# Substitutions in an antibody Fv against an acyl carrier protein

Target, the acyl carrier protein of *Coprococcus catus*: MTRDQVKDIVFRTFTDVIADDEIEITEDSGIMDDLDMDSIEMQEVFSDLEEEFEVEILDSMLKRMITIGDVIDVMTELQGKAD

Starting Fv, numbered sequentially along each chain: VH: DVQLQESGPSLVKPSQTLSLTCSVTGDSLLFFVISWIRKFPGNRLEYMGYVDWGGKTYYNPSLKSRISITRDTSKNQYYLDLNSVTTEDTATYYCANVPLVYWGQGTLVTVSA VL: DIVLTQSPATLSVTPGNSVSLSCRASQSVYKKLHWYQQKSHESPRLLIKYASRLRSGIPSRFSGSGSGTDFTLSINSVETEDFGMYFCQQRLQRPVTFGGGTKLEIK

A model of the two together, with the target as the first chain:
Amino acid sequence: MTRDQVKDIVFRTFTDVIADDEIEITEDSGIMDDLDMDSIEMQEVFSDLEEEFEVEILDSMLKRMITIGDVIDVMTELQGKAD
Amino acid sequence: DVQLQESGPSLVKPSQTLSLTCSVTGDSLLFFVISWIRKFPGNRLEYMGYVDWGGKTYYNPSLKSRISITRDTSKNQYYLDLNSVTTEDTATYYCANVPLVYWGQGTLVTVSA
Amino acid sequence: DIVLTQSPATLSVTPGNSVSLSCRASQSVYKKLHWYQQKSHESPRLLIKYASRLRSGIPSRFSGSGSGTDFTLSINSVETEDFGMYFCQQRLQRPVTFGGGTKLEIK
């Protein structure tokens, strides 16, 4: 997958979980600081991403995920290693 | 893969505390948010609450004064305590992750004198 | 609490026929409505997320539709393995709530 393809899936996943059309999501959006997501919402996103990309997200990877752009980068790396 | 299994007594007397354990095994356990759900006779499901990976809890207001959900991360175990039970608490109890994709097998708890 | 009302309570069907199960919410849940199947002596199994997203590994004869307050689970050409209980669930608002269930049984 290209980074743009990964970005589309990641944005959809966060949009589905947040469900507030008034919140604008960009790659610079901080997951906790800007989106104010709680642990339930975070777990929903992670479960959806693991299923969509057929990968396992490890603790060390989660610590790198501060912004939506970070999530895209991590998921792109995981896809690149799969092939 | 993640596996969840409930354990505890199958029979509890009224006014006692119902105590159950959820044992979680498998890969990638560090960010688990564990929920407890029960299914009453007649197939009604009730979401009881959760404990997250940081120890933060949420309890269904219908159970708020009677319920406690805790965890022991060193054992990958999660605990449900329900105080002052009555026969109305007879149900099959499940632990599950969020978003309720991995479920335990369920354990029937009967509250009877 | 958001009340989910499922209908019918029981649905009898001959294998090979198609069915639709209804779930109605007491207020809008947008698309945060999910469907579970529970067979006898088994744990609930997630079928559909966010009203219409089929979970990986679930047969394509299952589909979901709706948004807001009215939702439908459809099973095209019911198979004998499909009999059991079906529950809808909302996760928009705490507490998380479930519908009363629809029992799908052989006619």

All structures and binding effects described here are computed and would need confirmation by experiment.

## Step 1: heavy-chain D52N

Heavy-chain D52N scores far below the starting design and is dropped. D52 lies against target S39 and hydrogen-bonds to it, whereas the variant cannot be placed reliably on the target. A carboxylate may accept that bond better than a neutral amide does.

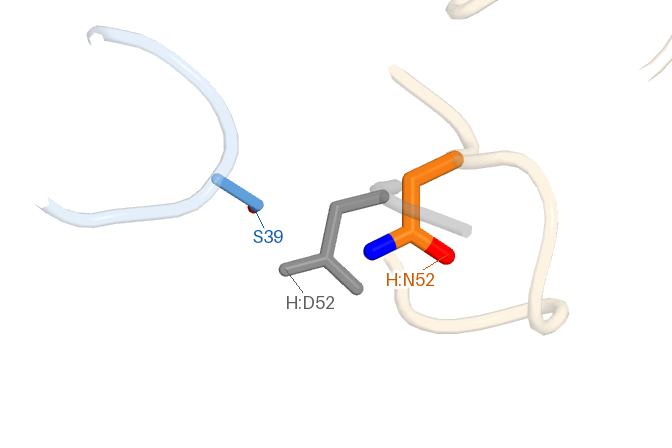
Heavy-chain D52N beside target S39, with the old side chain gray, the new one orange and the target blue. These views use one predicted model apiece and draw its polar contacts as dashes; the description keeps to bonds found in a majority of the models.

## Step 2: heavy-chain Y50R / light-chain Y50Q

Heavy-chain Y50R / light-chain Y50Q comes out far behind in the prediction and is discarded. The heavy-chain tyrosine touches target I40, while the light-chain one rests on target D16 and D48 and hydrogen-bonds to E44 and D48. No dependable complex emerges without these rings, and either loss could be responsible.

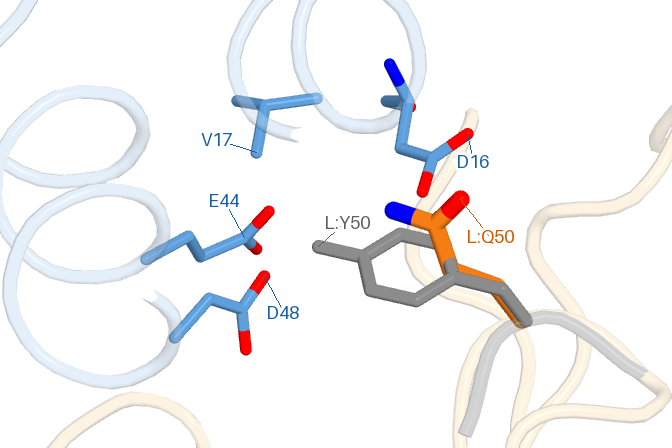
Light-chain Y50Q, superimposed on the earlier pose, with target D16, V17, E44 and D48.

## Step 3: heavy-chain F32K

Heavy-chain F32K outperforms the start in silico and becomes the running best. Phenylalanine only grazes target Q43, but lysine lies along target D59 and forms a salt bridge with it.

The surrounding loop also changes partners. Heavy-chain L29 gains contact with target F46 and backbone hydrogen bonds to target Q43 and I57, and heavy-chain D27 no longer sits near the like-charged target E56. Heavy-chain S28 and L30 release target I57 and D59, respectively. Both the charge pair and the resettled loop plausibly contribute.

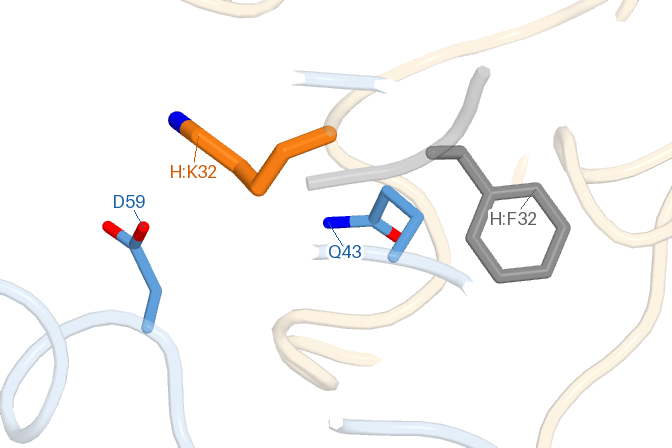
Heavy-chain F32K with target Q43 and D59.

## Step 4: light-chain R53G/R55K

Light-chain R53G/R55K scores about level with the running best and is not kept. Glycine gives up a salt bridge to target D16 but removes a positive charge near target R12. Lysine turns a marginal contact with target E51 into a salt bridge. These gains and losses may cancel.

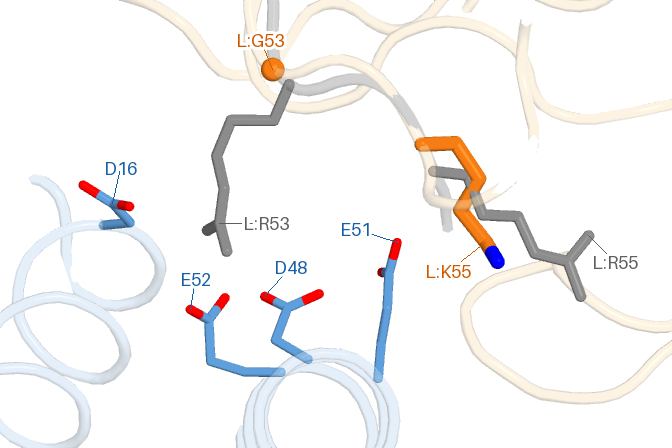
Light-chain R53G/R55K with target D16, D48, E51 and E52.

## Step 5: heavy-chain F31Y / light-chain S56P

With heavy-chain F31Y / light-chain S56P, predicted binding hardly changes, and the running best stands. F31 by now only brushes target Q43, and tyrosine finds no lasting partner. Proline, which lacks a backbone NH, keeps serine's contact with target E51 but loses the backbone hydrogen bond, suggesting that this bond is dispensable.

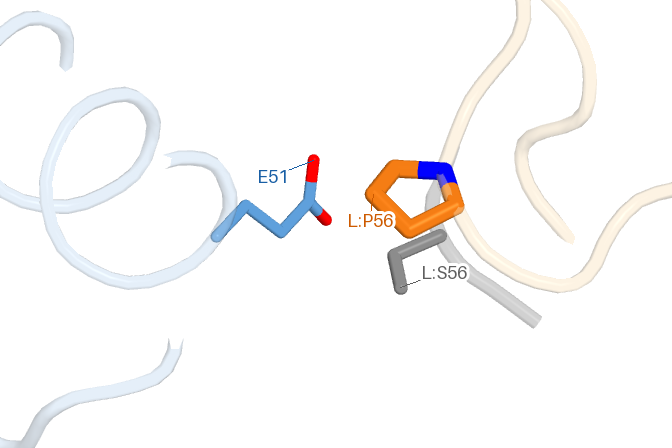
Light-chain S56P beside target E51.

## Step 6: heavy-chain L30R/W53Q

Heavy-chain L30R/W53Q roughly ties in silico and is set aside. Arginine trades leucine's contacts with target F46 and S47 for a salt bridge to target E50. Glutamine retains little of tryptophan's coverage of target S39, Q43, F46 and L62, and heavy-chain D27 approaches the acidic target D59. The new bridge may offset these costs.

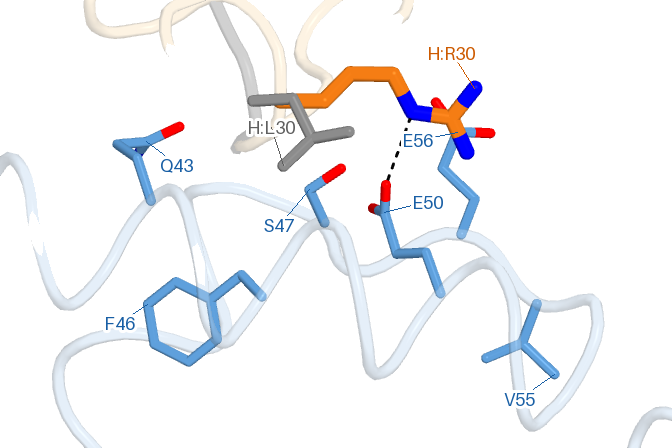
Heavy-chain L30R with target Q43, F46, S47 and E50.

## Step 7: heavy-chain Y50H/V98T

The prediction is essentially unchanged by heavy-chain Y50H/V98T, so neither substitution is retained. Histidine still meets target I40, threonine still meets target I40 and Q43, and heavy-chain W53 picks up target M42. Preserving a ring and a branched shape seems enough here, despite the added polarity.

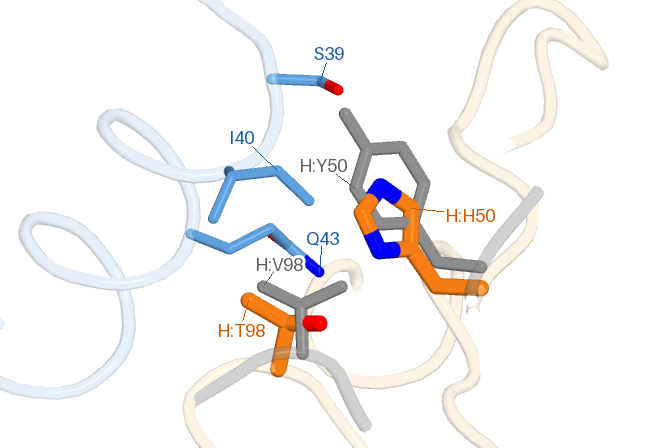
Heavy-chain Y50H/V98T with target S39, I40 and Q43.

## Step 8: heavy-chain L29M

Heavy-chain L29M is predicted to bind about as tightly as the running best, which stays. Methionine preserves leucine's contacts with target F46, I57 and L62 and its backbone bond to target Q43. It exchanges target D59 for L58 and loses the backbone bond to I57. This hydrophobic patch appears to accept either nonpolar side chain.

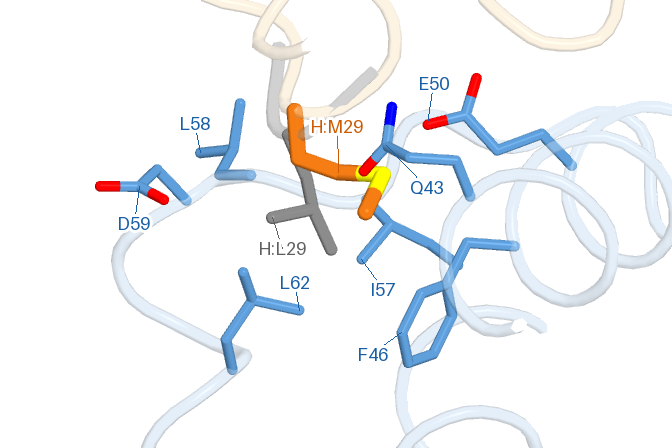
Heavy-chain L29M among target Q43, F46, I57, L58, D59 and L62.

## Step 9: heavy-chain L29M/P99L

Heavy-chain L29M/P99L is inferior by the score and is dropped. Proline sits on target E44 and S47, whereas leucine meets Q43 and E44. Heavy-chain M29 now lacks the backbone bond to target Q43, and heavy-chain L30 leaves target F46. Since L29M alone is neutral, the cost probably comes from P99L or the combination, perhaps through leucine's bulk.

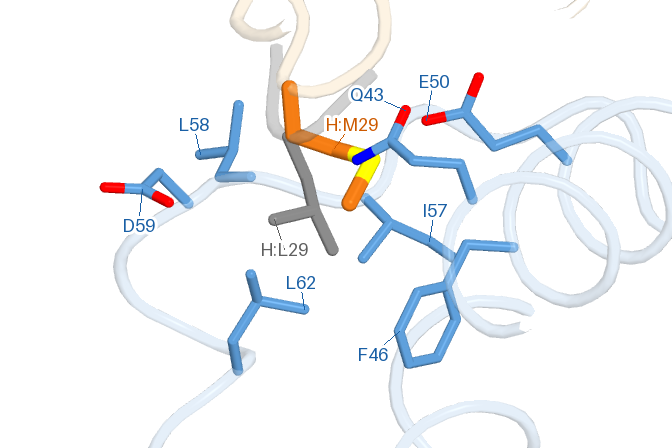
Heavy-chain L29M in the double variant, with target Q43, F46, I57 and L62.

## Step 10: light-chain L54M/R91Y

Light-chain L54M/R91Y comes out about even in the prediction and is not adopted. Methionine just reaches target E51, where leucine has no stable contact. Tyrosine rests on target E44 without arginine's salt bridge, but light-chain K32 now pairs with that glutamate, which may compensate.

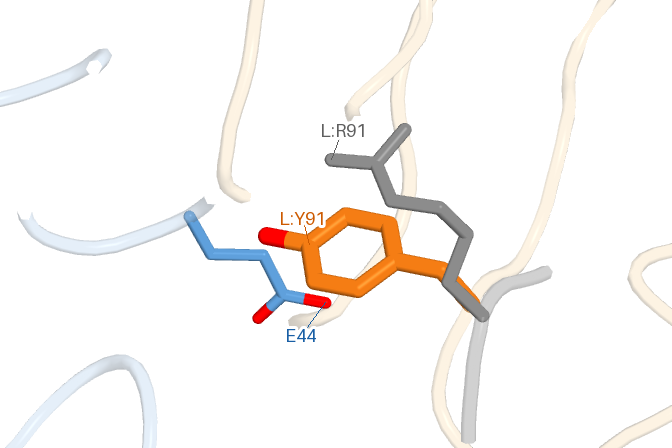
Light-chain R91Y beside target E44.

## Step 11: heavy-chain L29N / light-chain L54K

Heavy-chain L29N / light-chain L54K scores much like the running best and does not replace it. Asparagine only skims target Q43 and I57, giving up leucine's hydrophobic contacts, and neither residue at light-chain 54 engages the target. Neighboring heavy-chain contacts also lapse, while light-chain K32 gains a bridge to target E44. The contacts do not readily explain why so much loss is tolerated.

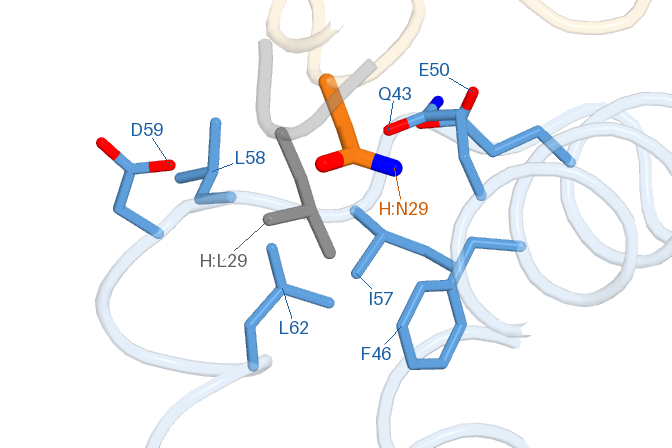
Heavy-chain L29N among target Q43, F46, I57, D59 and L62.

## Step 12: heavy-chain W53E / light-chain R91A

Heavy-chain W53E / light-chain R91A comes out ahead in the prediction, and both substitutions are carried forward. Neither new residue holds a target contact. Tryptophan's packing against target S39, Q43, F46 and L62 disappears, as do arginine's bridge to target E44 and the backbone bond from heavy-chain L29 to target I57.

Light-chain K32 takes over the E44 bridge, but it also forms that bridge in steps 10 and 11 without a net benefit. The contacts therefore leave this gain unexplained.

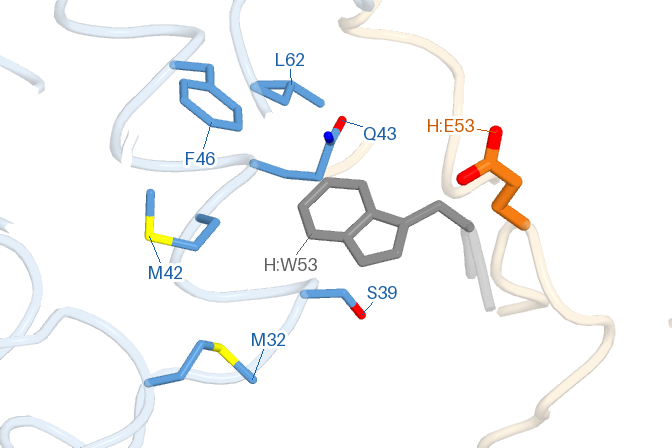
Heavy-chain W53E with target S39, M42, Q43, F46 and L62.

## Step 13: light-chain K31N/R94K

Light-chain K31N/R94K underperforms in silico and is discarded. Asparagine adds a hydrogen bond to target D16 where lysine has no regular partner, and position 94 makes no consistent contact in either model. Nothing in these contacts accounts for the decline, although removing a positive charge near an acidic surface could matter.

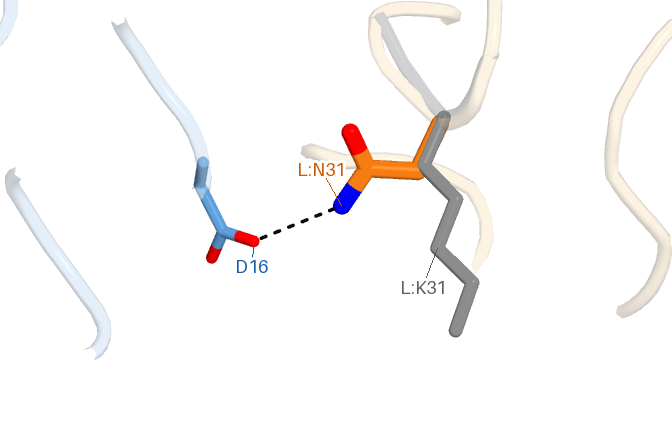
Light-chain K31N beside target D16.

## Step 14: light-chain K32W/S56H

Light-chain K32W/S56H is predicted to bind far more weakly and is rejected. K32 touches target V17 and A19, hydrogen-bonds to the V17 backbone and bridges to target E44, whereas tryptophan merely grazes target D16. Histidine meets target E54 in place of E51, which also loses its bridge to light-chain K49. Despite some new heavy-chain contacts, disruption of this polar network is the likely cause, though neither substitution is tested alone.

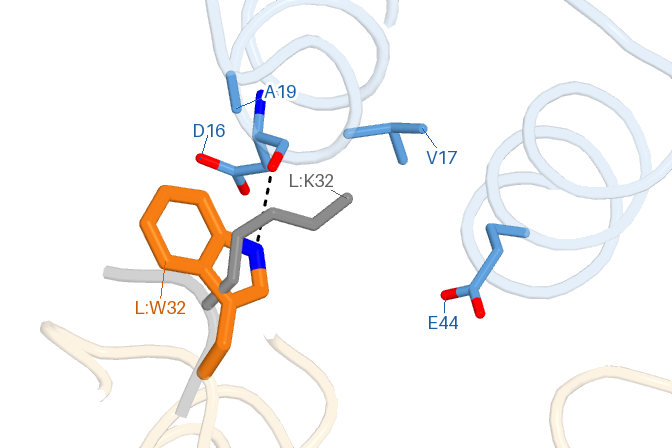
Light-chain K32W with target D16, V17, A19 and E44.

## Step 15: heavy-chain P99V / light-chain V96L

Heavy-chain P99V / light-chain V96L is superior by the score and becomes the running best. Valine at heavy-chain 99 exchanges target S47 for Q43 while keeping E44. Leucine reaches the same residues in step 9, so valine's compactness may matter, although the background differs. Light-chain 96 has no persistent target contact before or after, but could help through packing within the Fv.

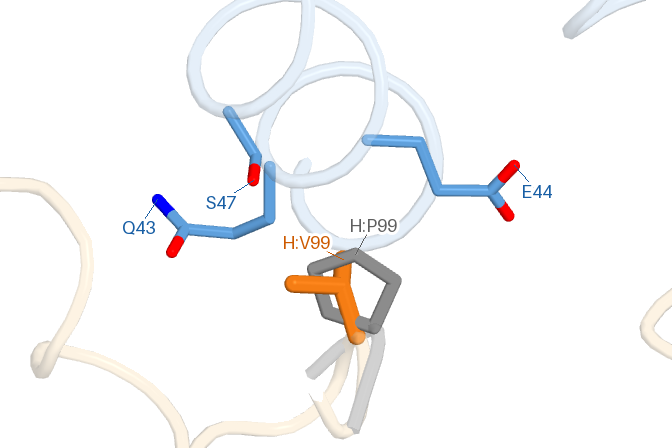
Heavy-chain P99V with target Q43, E44 and S47.

## Step 16: heavy-chain L30E / light-chain R94K

Heavy-chain L30E / light-chain R94K scores below the running best and is dropped. Glutamate loses leucine's contact with target F46 and brings a negative charge beside target E50, while heavy-chain L29 loses its bond to target Q43. Light-chain R94 bridges to target D38 in the current model, and lysine does not. Both changes could hurt, and R94K also features in the decline of step 13.

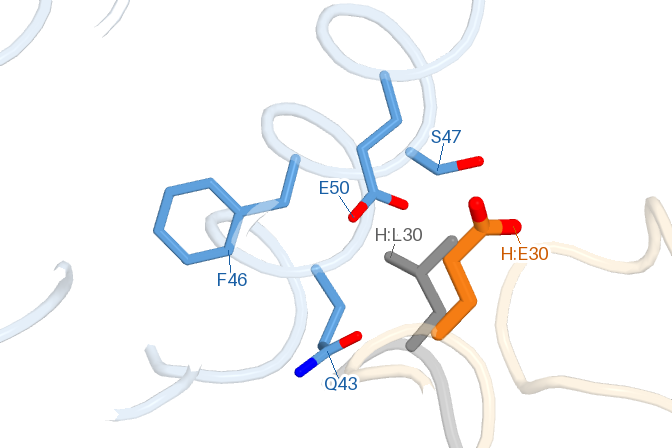
Heavy-chain L30E with target Q43, F46, S47 and E50.

## Step 17: heavy-chain Y50W / light-chain Y30V

Heavy-chain Y50W / light-chain Y30V is predicted to bind more tightly, and the pair is kept. The partners stay the same, with tryptophan on target I40 and valine on target A19. A broader ring may cover the isoleucine better, or a small nonpolar group may suit the alanine, but the two effects cannot be separated.

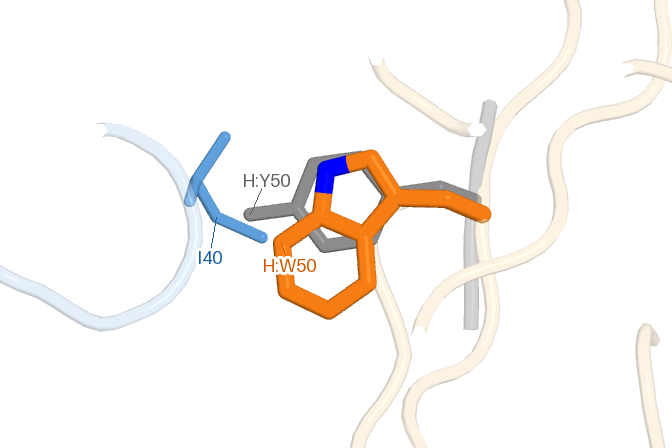
Heavy-chain Y50W beside target I40.

## Step 18: heavy-chain L30I/W50Y

Heavy-chain L30I/W50Y falls far behind in the prediction and is not retained. Isoleucine keeps leucine's contacts with target F46, S47 and E50, and tyrosine remains on target I40. Heavy-chain S28 and L29 even gain hydrogen bonds, so the contacts do not explain the drop. The smaller ring, or isoleucine's branching next to the backbone, may fit less well.

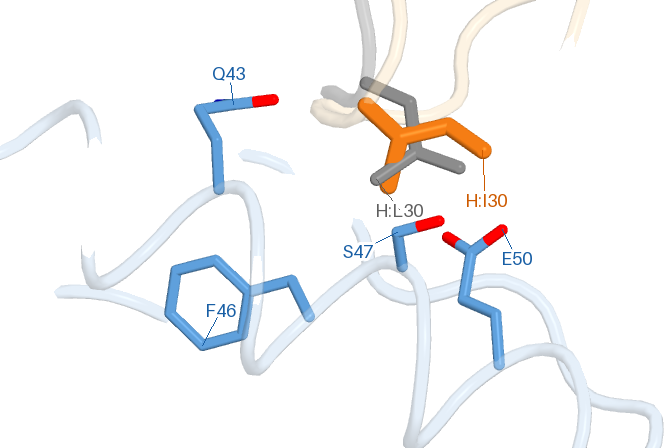
Heavy-chain L30I with target Q43, F46, S47 and E50.

## The final design

The overall best is the design from step 17, carrying heavy-chain F32K/Y50W/W53E/P99V and light-chain Y30V/R91A/V96L. It scores far above the start, and its interface is predicted with confidence.

Final sequence: VH: DVQLQESGPSLVKPSQTLSLTCSVTGDSLLFKVISWIRKFPGNRLEYMGWVDEGGKTYYNPSLKSRISITRDTSKNQYYLDLNSVTTEDTATYYCANVVLVYWGQGTLVTVSA VL: DIVLTQSPATLSVTPGNSVSLSCRASQSVVKKLHWYQQKSHESPRLLIKYASRLRSGIPSRFSGSGSGTDFTLSINSVETEDFGMYFCQQALQRPLTFGGGTKLEIK

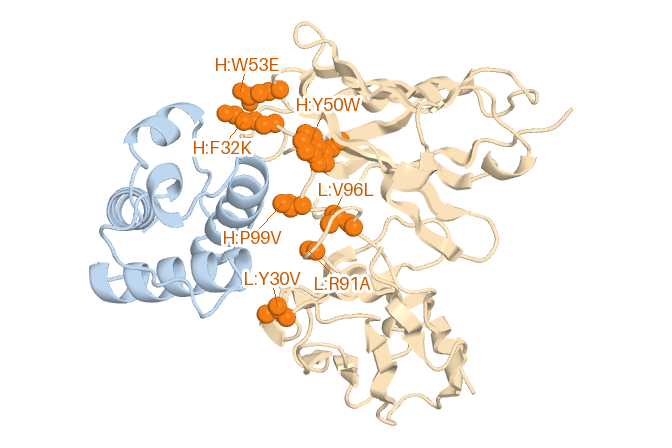
The final complex, with the target pale blue, the binder pale orange and the substituted side chains as orange spheres.

## What this target wants from a binder

The predictions favor positive charges placed against the target's acidic residues. Lysine at heavy-chain 32, facing target D59, is the only gain isolated to one substitution. Light-chain K32 pairs with target E44, light-chain K49 with target D48 and E51, and light-chain R53 with target D16. Light-chain Y50 adds a hydrogen bond to target D48. A new salt bridge gained at the expense of other contacts need not bring a net benefit.

Elsewhere, the favored designs offer fitted nonpolar side chains: heavy-chain L30 on target F46, heavy-chain W50 on target I40, heavy-chain V98 and V99 across target I40, Q43 and E44, and light-chain V30 on target A19. Heavy-chain 29 appears tolerant, and the tryptophan at heavy-chain 53 is dispensable.

The predictions argue most directly against asparagine in place of heavy-chain D52. With less certainty, because the substitutions come in pairs, they also disfavor removing the aromatic rings at position 50 of both chains, glutamate or isoleucine at heavy-chain 30, leucine at heavy-chain 99, lysine at light-chain 94, and a bulky aromatic in place of light-chain K32.